# Reading a minibinder interface on ribosomal protein uL23

The target is the large ribosomal subunit protein uL23 from Pseudobdellovibrionaceae: MKHLDLYPLITEKAALNAEAGTYVFKANQIYSKPEIRNFLEKKFDVKVESVRTAIFSRAQTNKRNAKVSKTYFKKVYVKLQKGMKIPLFEGV

The starting design is a 64-residue minibinder: SDDDDDDLSFLKFLLEVMREQKQEFLKKYSKSGSSSSSSRLLLRLHIRIYENVRRMYDEVKKNS

Predicted starting complex, target first:
Amino acid sequence: MKHLDLYPLITEKAALNAEAGTYVFKANQIYSKPEIRNFLEKKFDVKVESVRTAIFSRAQTNKRNAKVSKTYFKKVYVKLQKGMKIPLFEGV
Amino acid sequence: SDDDDDDLSFLKFLLEVMREQKQEFLKKYSKSGSSSSSSRLLLRLHIRIYENVRRMYDEVKKNS
């Protein structure tokens, strides 16, 4: 029973989404939408309207050699029902 | 209780990740010769969220 490795994604686009009521997180790609929804609803006592996800790979190329390593992550867009807020983003 | 331990574990994870992110932001911000409004916004946002997580951690720990 371990927690999800879910944490806020802090970028310009993510900040704009937070102002519009959509919270953006970064998570391991193995976590499904239902798992993410259930975790957030239980952890923050909120109701989620929708969850959108996108898988991104980060190709890290060393400038000196052509070796490419790929790291995968899941970007998560969470829209809450009206009047709900995640305490992490209070005052934002 | 076991729920409180899970909450502390998650909040501790967040604090650790955000501490690392802060160092990356500070390196980027102080290295740049120009300060952009986006960079200042991101740093303010990071600080605000970190303080919220810390507050939640302290609150759970006090009740455990």
């Amino acid at each position: 029973m371990k927690h999800l490795d879910l944490y806020p994604l802090i970028t310009e686009k993510a900040a704009l989404n937070a102002e519009a009521g959509t919270y953006v997180f970064k998570a391991n790609q193995i976590y499904s939408k239902p798992e993410i929804r259930n975790f957030l609803e239980k952890k923050f006592d909120v109701k989620v309207e929708s969850v959108r996800t996108a898988i991104f790979s980060r190709a890290q190329t060393n400038k000196r050699n052509a070796k490419v390593s790929k790291t995968y992550f899941k970007k998560v867009y969470v829209k809450l029902q009206k009047g709900m807020k995640i305490p992490l983003f209070e005052g934002v | 209780s076991d729920d409180d331990d899970d909450d502390l574990s998650f909040l501790k994870f967040l604090l650790e990740v955000m501490r690392e992110q802060k160092q990356e932001f500070l390196k980027k911000y102080s290295k740049s010769g120009s300060s952009s409004s986006s960079s200042r916004l991101l740093l303010r946002l990071h600080i605000r969220i970190y303080e919220n997580v810390r507050r939640m951690y302290d609150e759970v720990k006090k009740n455990s």

The site takes in the target's N-terminal stretch from Met1 to Ala15, the helix bearing Phe39, Lys43 and Phe44, and the C-terminal loop from Pro87 to Val92. The binder meets it with two helices. Every structure here is a computed model, and every binding outcome is a prediction drawn from such models.

Each design is made from the best so far, called the baseline, and compared with it. Changes always refer to binder residues.

## D6Y/Q21H/N52Q/M56I

Q: What happens with D6Y/Q21H in helix 1 and N52Q/M56I in helix 2?

A: Predicted affinity decreases sharply, and the baseline stays. No reliable pose emerges, so only the old contacts can guide us. Binder Asn52 hydrogen-bonds to the backbone of target Pro87, Leu88 and Glu90, while binder Met56 rests on target Phe44 and Pro87. The longer glutamine may misplace the amide, though any of the changes could contribute.

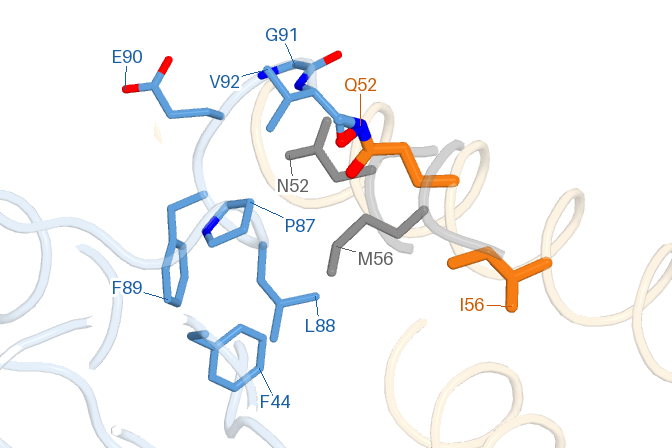
N52Q/M56I near target Phe44 and Pro87 to Val92, with old side chains gray, new ones orange and target residues blue. In every panel, a dashed line is a polar contact in that particular model; a bond that most other predictions lack is treated as absent in the text.

## M18P/N52D

Q: How does the binder take M18P/N52D, a change in each helix?

A: The pair is predicted to impair binding severely and is dropped. The complex cannot be modelled with confidence, but chemistry suggests explanations. Proline tends to disrupt a helix, and aspartate, though shaped like asparagine, cannot donate hydrogen bonds to the target's backbone carbonyls.

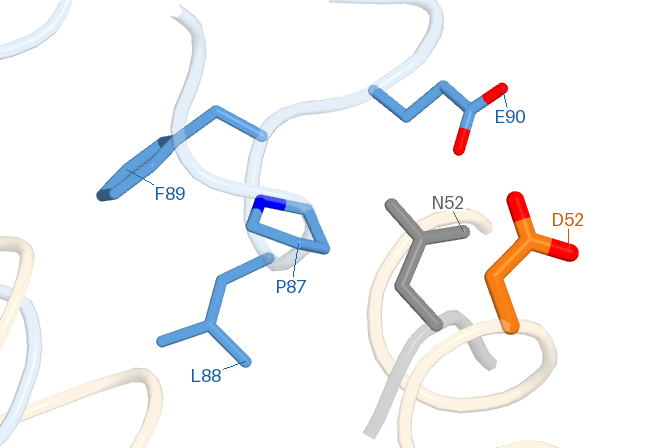
N52D laid onto the earlier design's pose, beside target Pro87 to Glu90.

## F25Y/S38T

Q: What comes of F25Y/S38T, adding a hydroxyl and a methyl group?

A: Predicted affinity is essentially unchanged, so the baseline stands. Binder Tyr25 gives up the phenylalanine's packing on target Ile10, and Thr38 loses the serine's hydrogen bond to target Glu12. Binder Ile49 trades target Leu88 for Val92. The lost contacts appear dispensable.

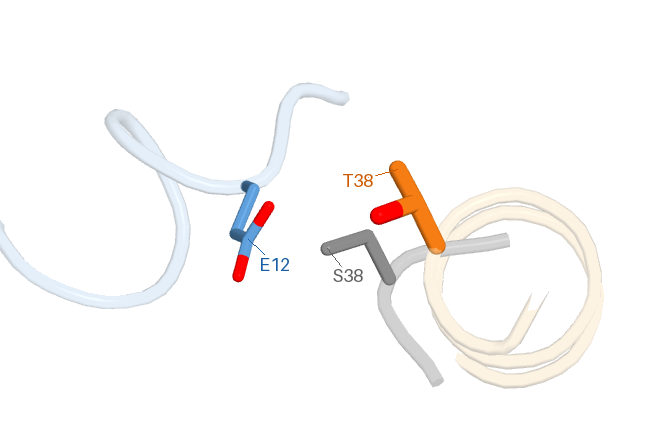
S38T beside target Glu12.

## D6W/F10L/F13Y

Q: Suppose we rearrange the aromatics of helix 1 with D6W/F10L/F13Y?

A: This is expected to be a much weaker binder, and it is set aside with no dependable pose. In the baseline, binder Phe10 sits against target His3, Phe39 and Lys43, and binder Phe13 against target Asp5 and Tyr7. Leucine may fill the first site poorly, but its effect cannot be separated from the others.

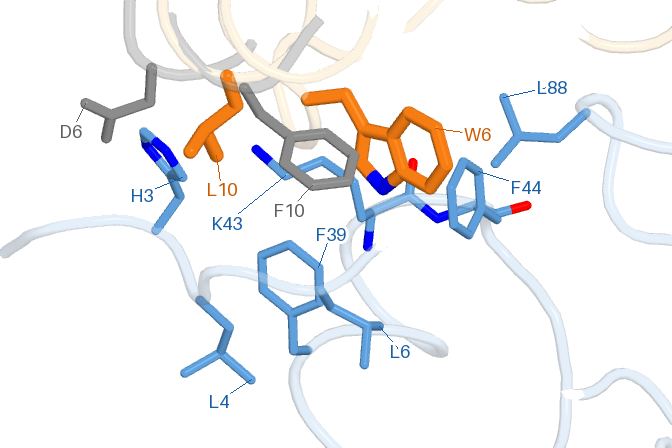
F10L/D6W laid onto the earlier design's pose, with target residues including His3, Phe39 and Lys43.

## F13I/L41V/R48V/I49P

Q: And F13I/L41V/R48V/I49P, which falls mostly in helix 2?

A: The modelled interface deteriorates badly, leaving no trustworthy pose, and the baseline is kept. Binder Ile49 normally packs on target Ile10, Leu88 and Phe89, while binder Arg48 hydrogen-bonds to the backbone of target Gly91. Valine cannot make that bond, and proline probably distorts the helix at a central hydrophobic contact.

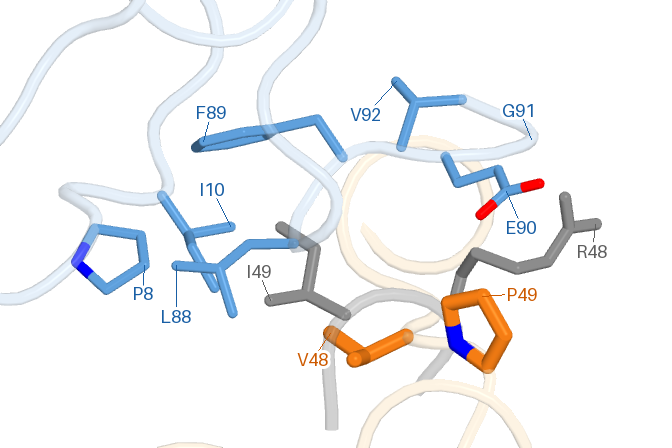
I49P/R48V laid onto the earlier design's pose, near target Pro8, Ile10 and Leu88 to Val92.

## D6E/F10Y/S38A

Q: What do D6E/F10Y in helix 1 and S38A in helix 2 do together?

A: They are predicted to improve binding, and this design becomes the baseline. Binder Tyr10 retains the ring's packing and adds a hydrogen bond to the backbone of target Leu6. The longer Glu6 reaches target Met1, and binder Met18 settles on target Pro8 and Ile10. These gains seem to outweigh losing the Ser38 hydrogen bond and the packing of binder Ile49 and Val53 on target Leu88.

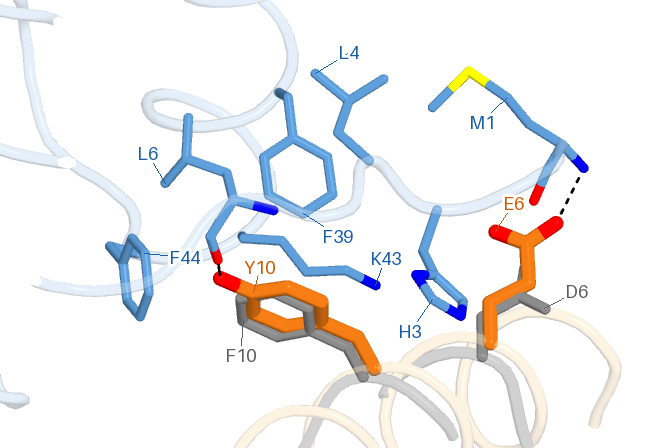
F10Y/D6E among target residues including Met1, His3, Leu6, Phe39 and Lys43.

## D7G/L14Q

Q: What follows from D7G/L14Q, both in helix 1?

A: Predicted affinity decreases steeply, and neither change is kept. There is no credible pose to inspect. Glycine removes binder Asp7's salt bridge with target Lys43 and may loosen the helix. Glutamine puts a polar amide where binder Leu14 lies against target Tyr7 and Leu88, a likely mismatch.

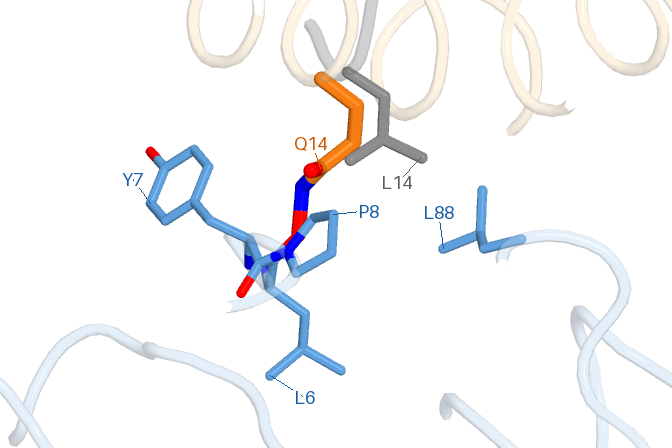
L14Q beside target Leu6, Tyr7, Pro8 and Leu88.

## S9A/V17R

Q: Staying in helix 1, how does S9A/V17R fare?

A: The modelled interface improves, giving a new baseline. Binder Arg17 packs on target Tyr7 as valine did, and arginine's long chain and flat charged tip generally suit aromatic rings. Ala9, a good helix former, only grazes target His3. Binder Gln21 now packs on target Ile10 and hydrogen-bonds to the backbone of Pro8 and Ile10, plausibly repaying binder Met56's lost contact with target Phe44.

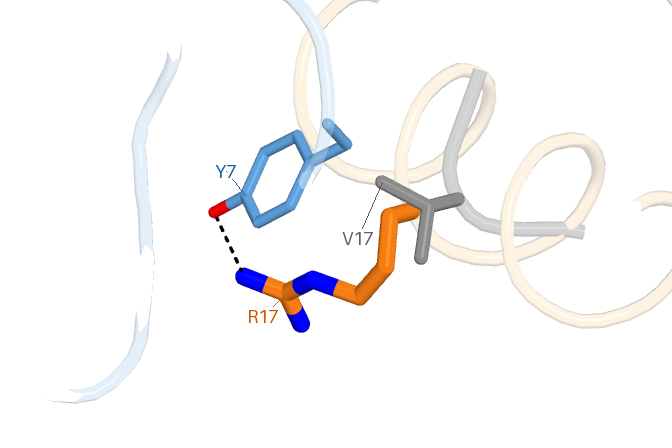
V17R beside target Tyr7.

## F13M/R17L/R55Q

Q: What if we exchange a ring and two arginines through F13M/R17L/R55Q?

A: The result is expected to be a far weaker binder, so the baseline holds. Binder Phe13 spans target His3, Asp5, Leu6 and Tyr7, whereas Met13 keeps only Asp5. Binder Tyr10 also loses target His3 and Lys43. Leu17 still meets target Tyr7 and helix 2 gains some contacts, which makes the missing ring a leading suspect.

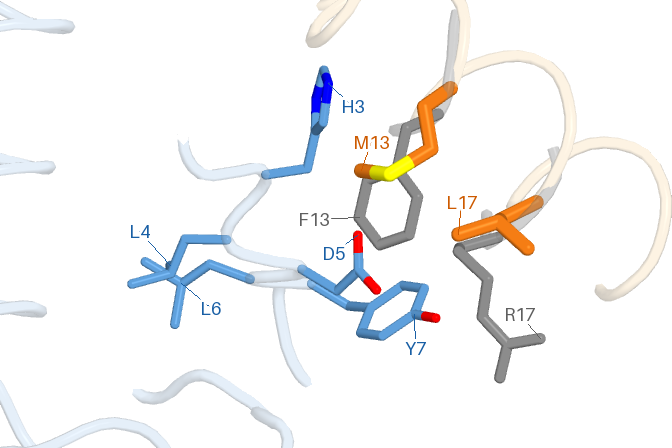
F13M/R17L along target His3 to Tyr7.

## E6L/L14F/M18Q

Q: How does helix 1 respond to E6L/L14F/M18Q?

A: The combination is predicted to impair binding greatly and is discarded. With no convincing pose, the reasons are tentative. Phenylalanine may be too bulky for binder Leu14's place by target Tyr7 and Leu88, and glutamine is a more polar partner than methionine for target Pro8 and Ile10.

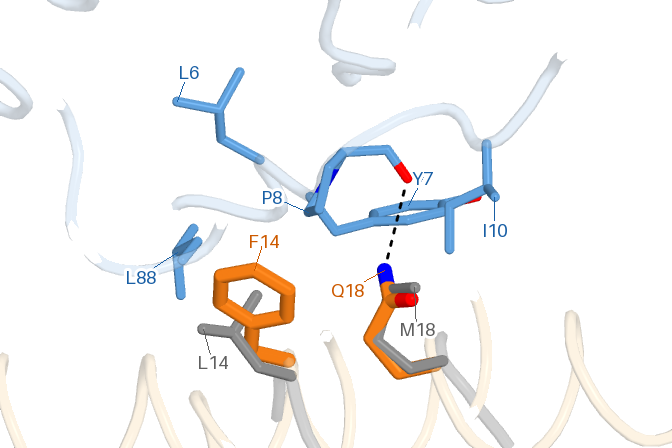
L14F/M18Q near target Leu6 to Pro8, Ile10 and Leu88.

## L45F/N52L

Q: What is the effect of L45F/N52L, adding hydrophobic surface to helix 2?

A: Predicted affinity decreases drastically, and the baseline remains. The binder finds no well-defined pose. Leucine cannot reproduce binder Asn52's hydrogen bonds to the backbone of target Leu88 and Glu90, and a ring at position 45 may crowd target Ile10 and Val92.

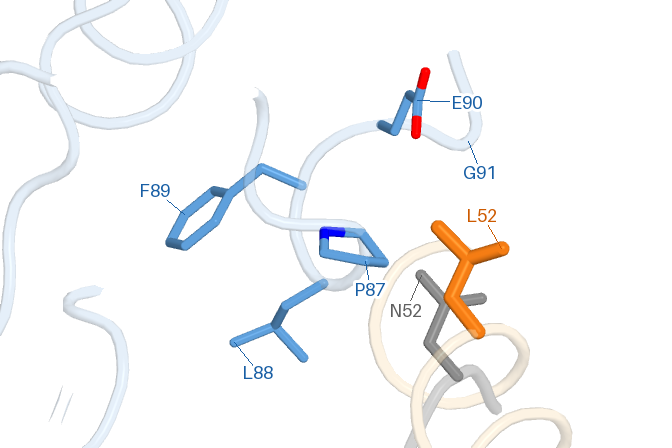
N52L beside target Pro87 to Gly91.

## N52V/R55T

Q: What about N52V/R55T, two beta-branched residues in helix 2?

A: The modelled interface deteriorates markedly, and both are left behind. Binder Val52 still packs on target Leu88, but the backbone hydrogen bonds are gone. Thr55 loses only a glancing contact with target Glu90. Packing alone seems insufficient at position 52, although beta-branching could also destabilize the helix.

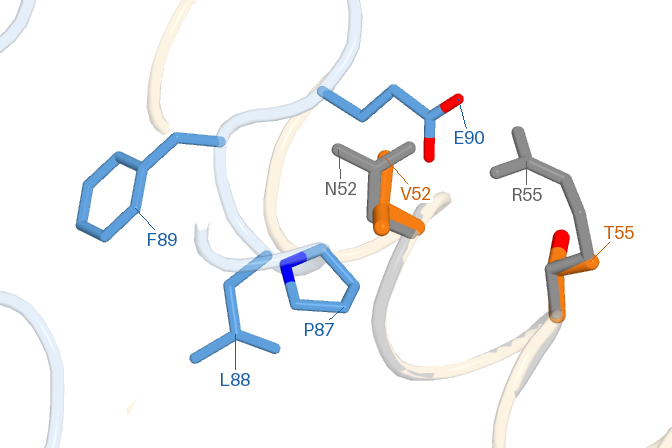
N52V/R55T beside target Pro87 to Glu90.

## E6K/R17I/Q21I/L45K

Q: Where does E6K/R17I/Q21I/L45K take us?

A: It is expected to be a much weaker binder and is not carried forward. Binder Ile21 packs on target Tyr7 but cannot form glutamine's backbone hydrogen bonds. Target Ile10 loses binder residues 18, 21 and 45, gaining only Leu42. Lys6 also leaves target Met1 and brings positive charge near target Lys43. The damage may well be shared.

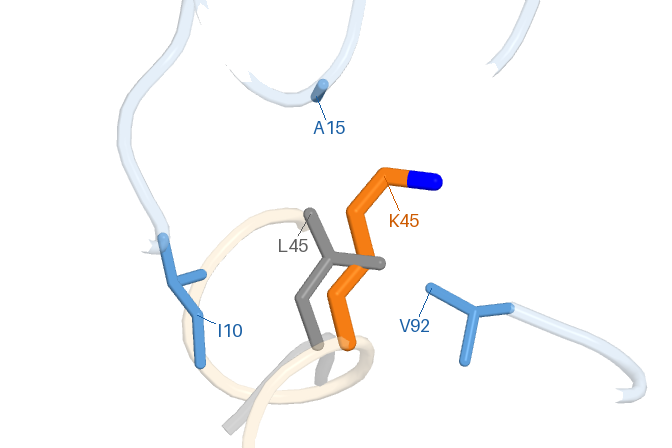
L45K near target Ile10, Ala15 and Val92.

## A9Q/A38H/R48L/N52I

Q: What happens when A9Q/A38H/R48L/N52I alters both helices?

A: These changes are predicted to impair binding heavily, and the baseline is retained. No pose is reliable. Binder Arg48 and Asn52 both hydrogen-bond to the backbone of the target's C-terminal loop, which leucine and isoleucine side chains cannot do. Histidine may also fit poorly where binder Ala38 meets target Glu12.

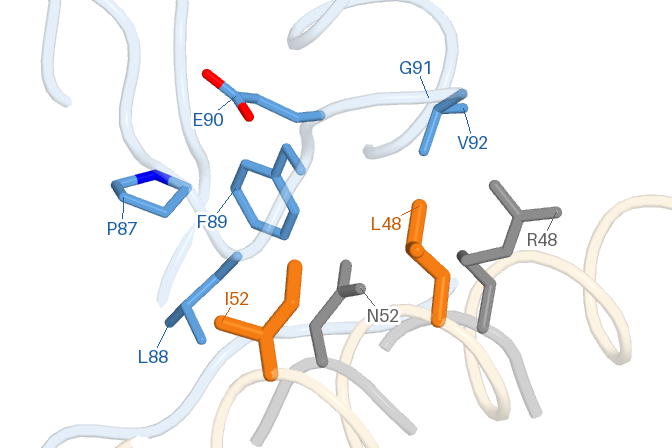
N52I/R48L along target Pro87 to Val92.

## D2E/S34R/L41R/L45A

Q: What do we get from D2E/S34R/L41R/L45A, spread over both helices and the loop?

A: Predicted affinity increases, and all the changes enter the baseline. Binder positions 2, 34 and 41 make no lasting target contact before or after. Ala45 only brushes target Ile10 and Val92, where leucine packed, while binder Ile49 gains Val92. A smaller side chain might let the helix settle, but the contacts do not really explain the gain.

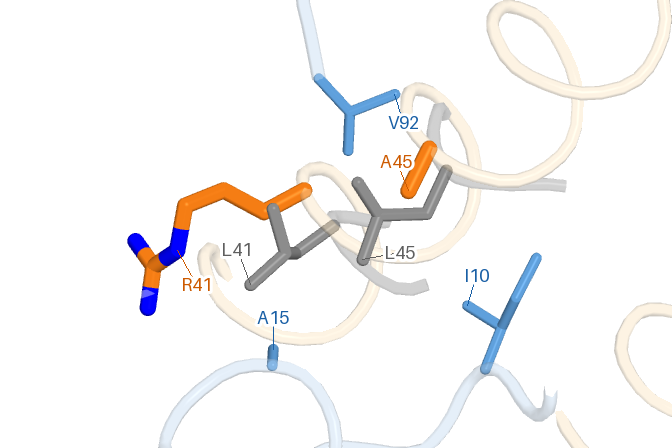
L45A/L41R with target Ile10, Ala15 and Val92.

## D3E/M18T/Y57F

Q: How does D3E/M18T/Y57F compare?

A: The modelled interface deteriorates, and the baseline stays. Binder positions 3 and 57 have little or no target contact. The short Thr18 scarcely reaches target Pro8 and loses Ile10, and binder Gln21 loses both its packing and its hydrogen bond with that same Ile10. Methionine's reach probably supports this patch.

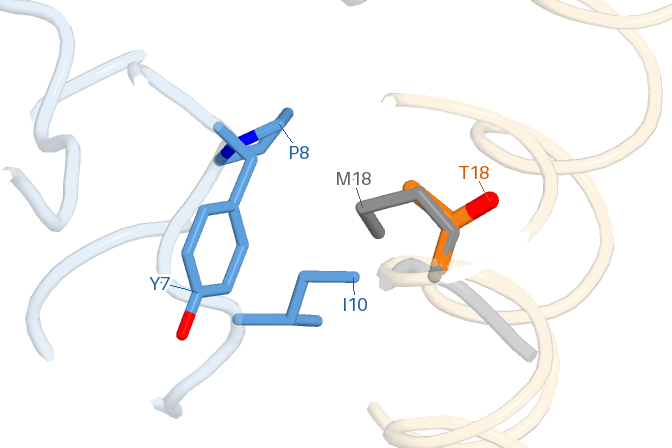
M18T near target Tyr7, Pro8 and Ile10.

## L14P/M18Q

Q: What does L14P/M18Q do in the middle of helix 1?

A: Predicted affinity decreases greatly, and the pair is dropped. Binder Pro14 loses leucine's packing on target Tyr7 and Leu88, and Gln18 keeps target Pro8 but not Ile10. Binder Glu6 loses target Met1, and Tyr10 loses target His3 and its hydrogen bond to Leu6. Despite some new packing by helix 2, the pattern suggests a displaced helix 1.

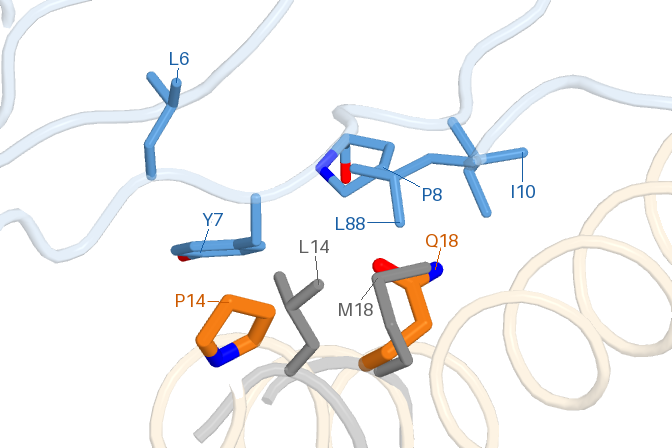
M18Q/L14P near target Leu6 to Pro8, Ile10 and Leu88.

## The resulting design

The best design combines D6E/F10Y/S38A, S9A/V17R and D2E/S34R/L41R/L45A: SEDDDEDLAYLKFLLERMREQKQEFLKKYSKSGRSSSASRRLLRAHIRIYENVRRMYDEVKKNS

It is expected to be a far stronger binder than the start, and its interface is modelled with confidence. That model also shows salt bridges from binder Glu24 to target Arg58 and from binder Arg55 to target Glu90.

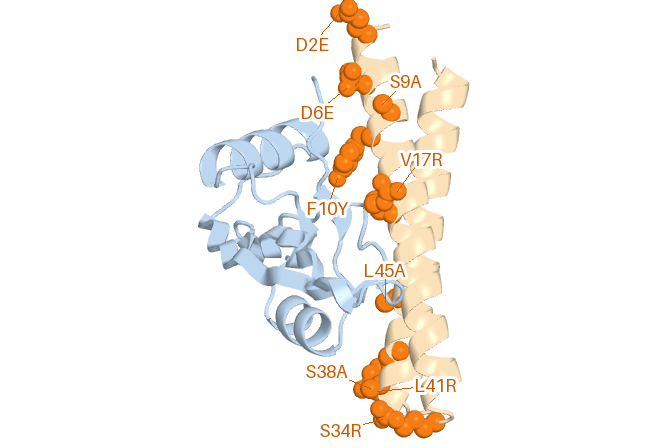
The whole final complex, target pale blue and binder pale orange, with side chains that differ from the start as orange spheres.

## What this target wants

Because the changes come in groups, each preference is an inference. Along binder helix 1, the predictions favor aromatic rings at 10 and 13 against the target's N-terminal stretch, with Tyr10 also bonding to its backbone. They favor Leu14 and Arg17 on target Tyr7, and Met18 and Gln21 at target Pro8 and Ile10, combining flexible hydrophobic packing with an amide for the backbone. Acidic residues at 6 and 7 suit the neighborhood of target Lys43.

In binder helix 2, the predictions favor hydrophobic Ile49 against target Ile10, Phe89 and Val92, with Arg48 and Asn52 along the C-terminal loop. Every design that replaces Asn52 is predicted to bind far more weakly, suggesting a need for a short hydrogen-bond donor. Alanine suffices at 38 and 45.

The predictions argue against prolines within the helices, against replacing Leu14 or Met18, against phenylalanine or lysine at 45, and against trading backbone-binding amides for purely hydrophobic side chains.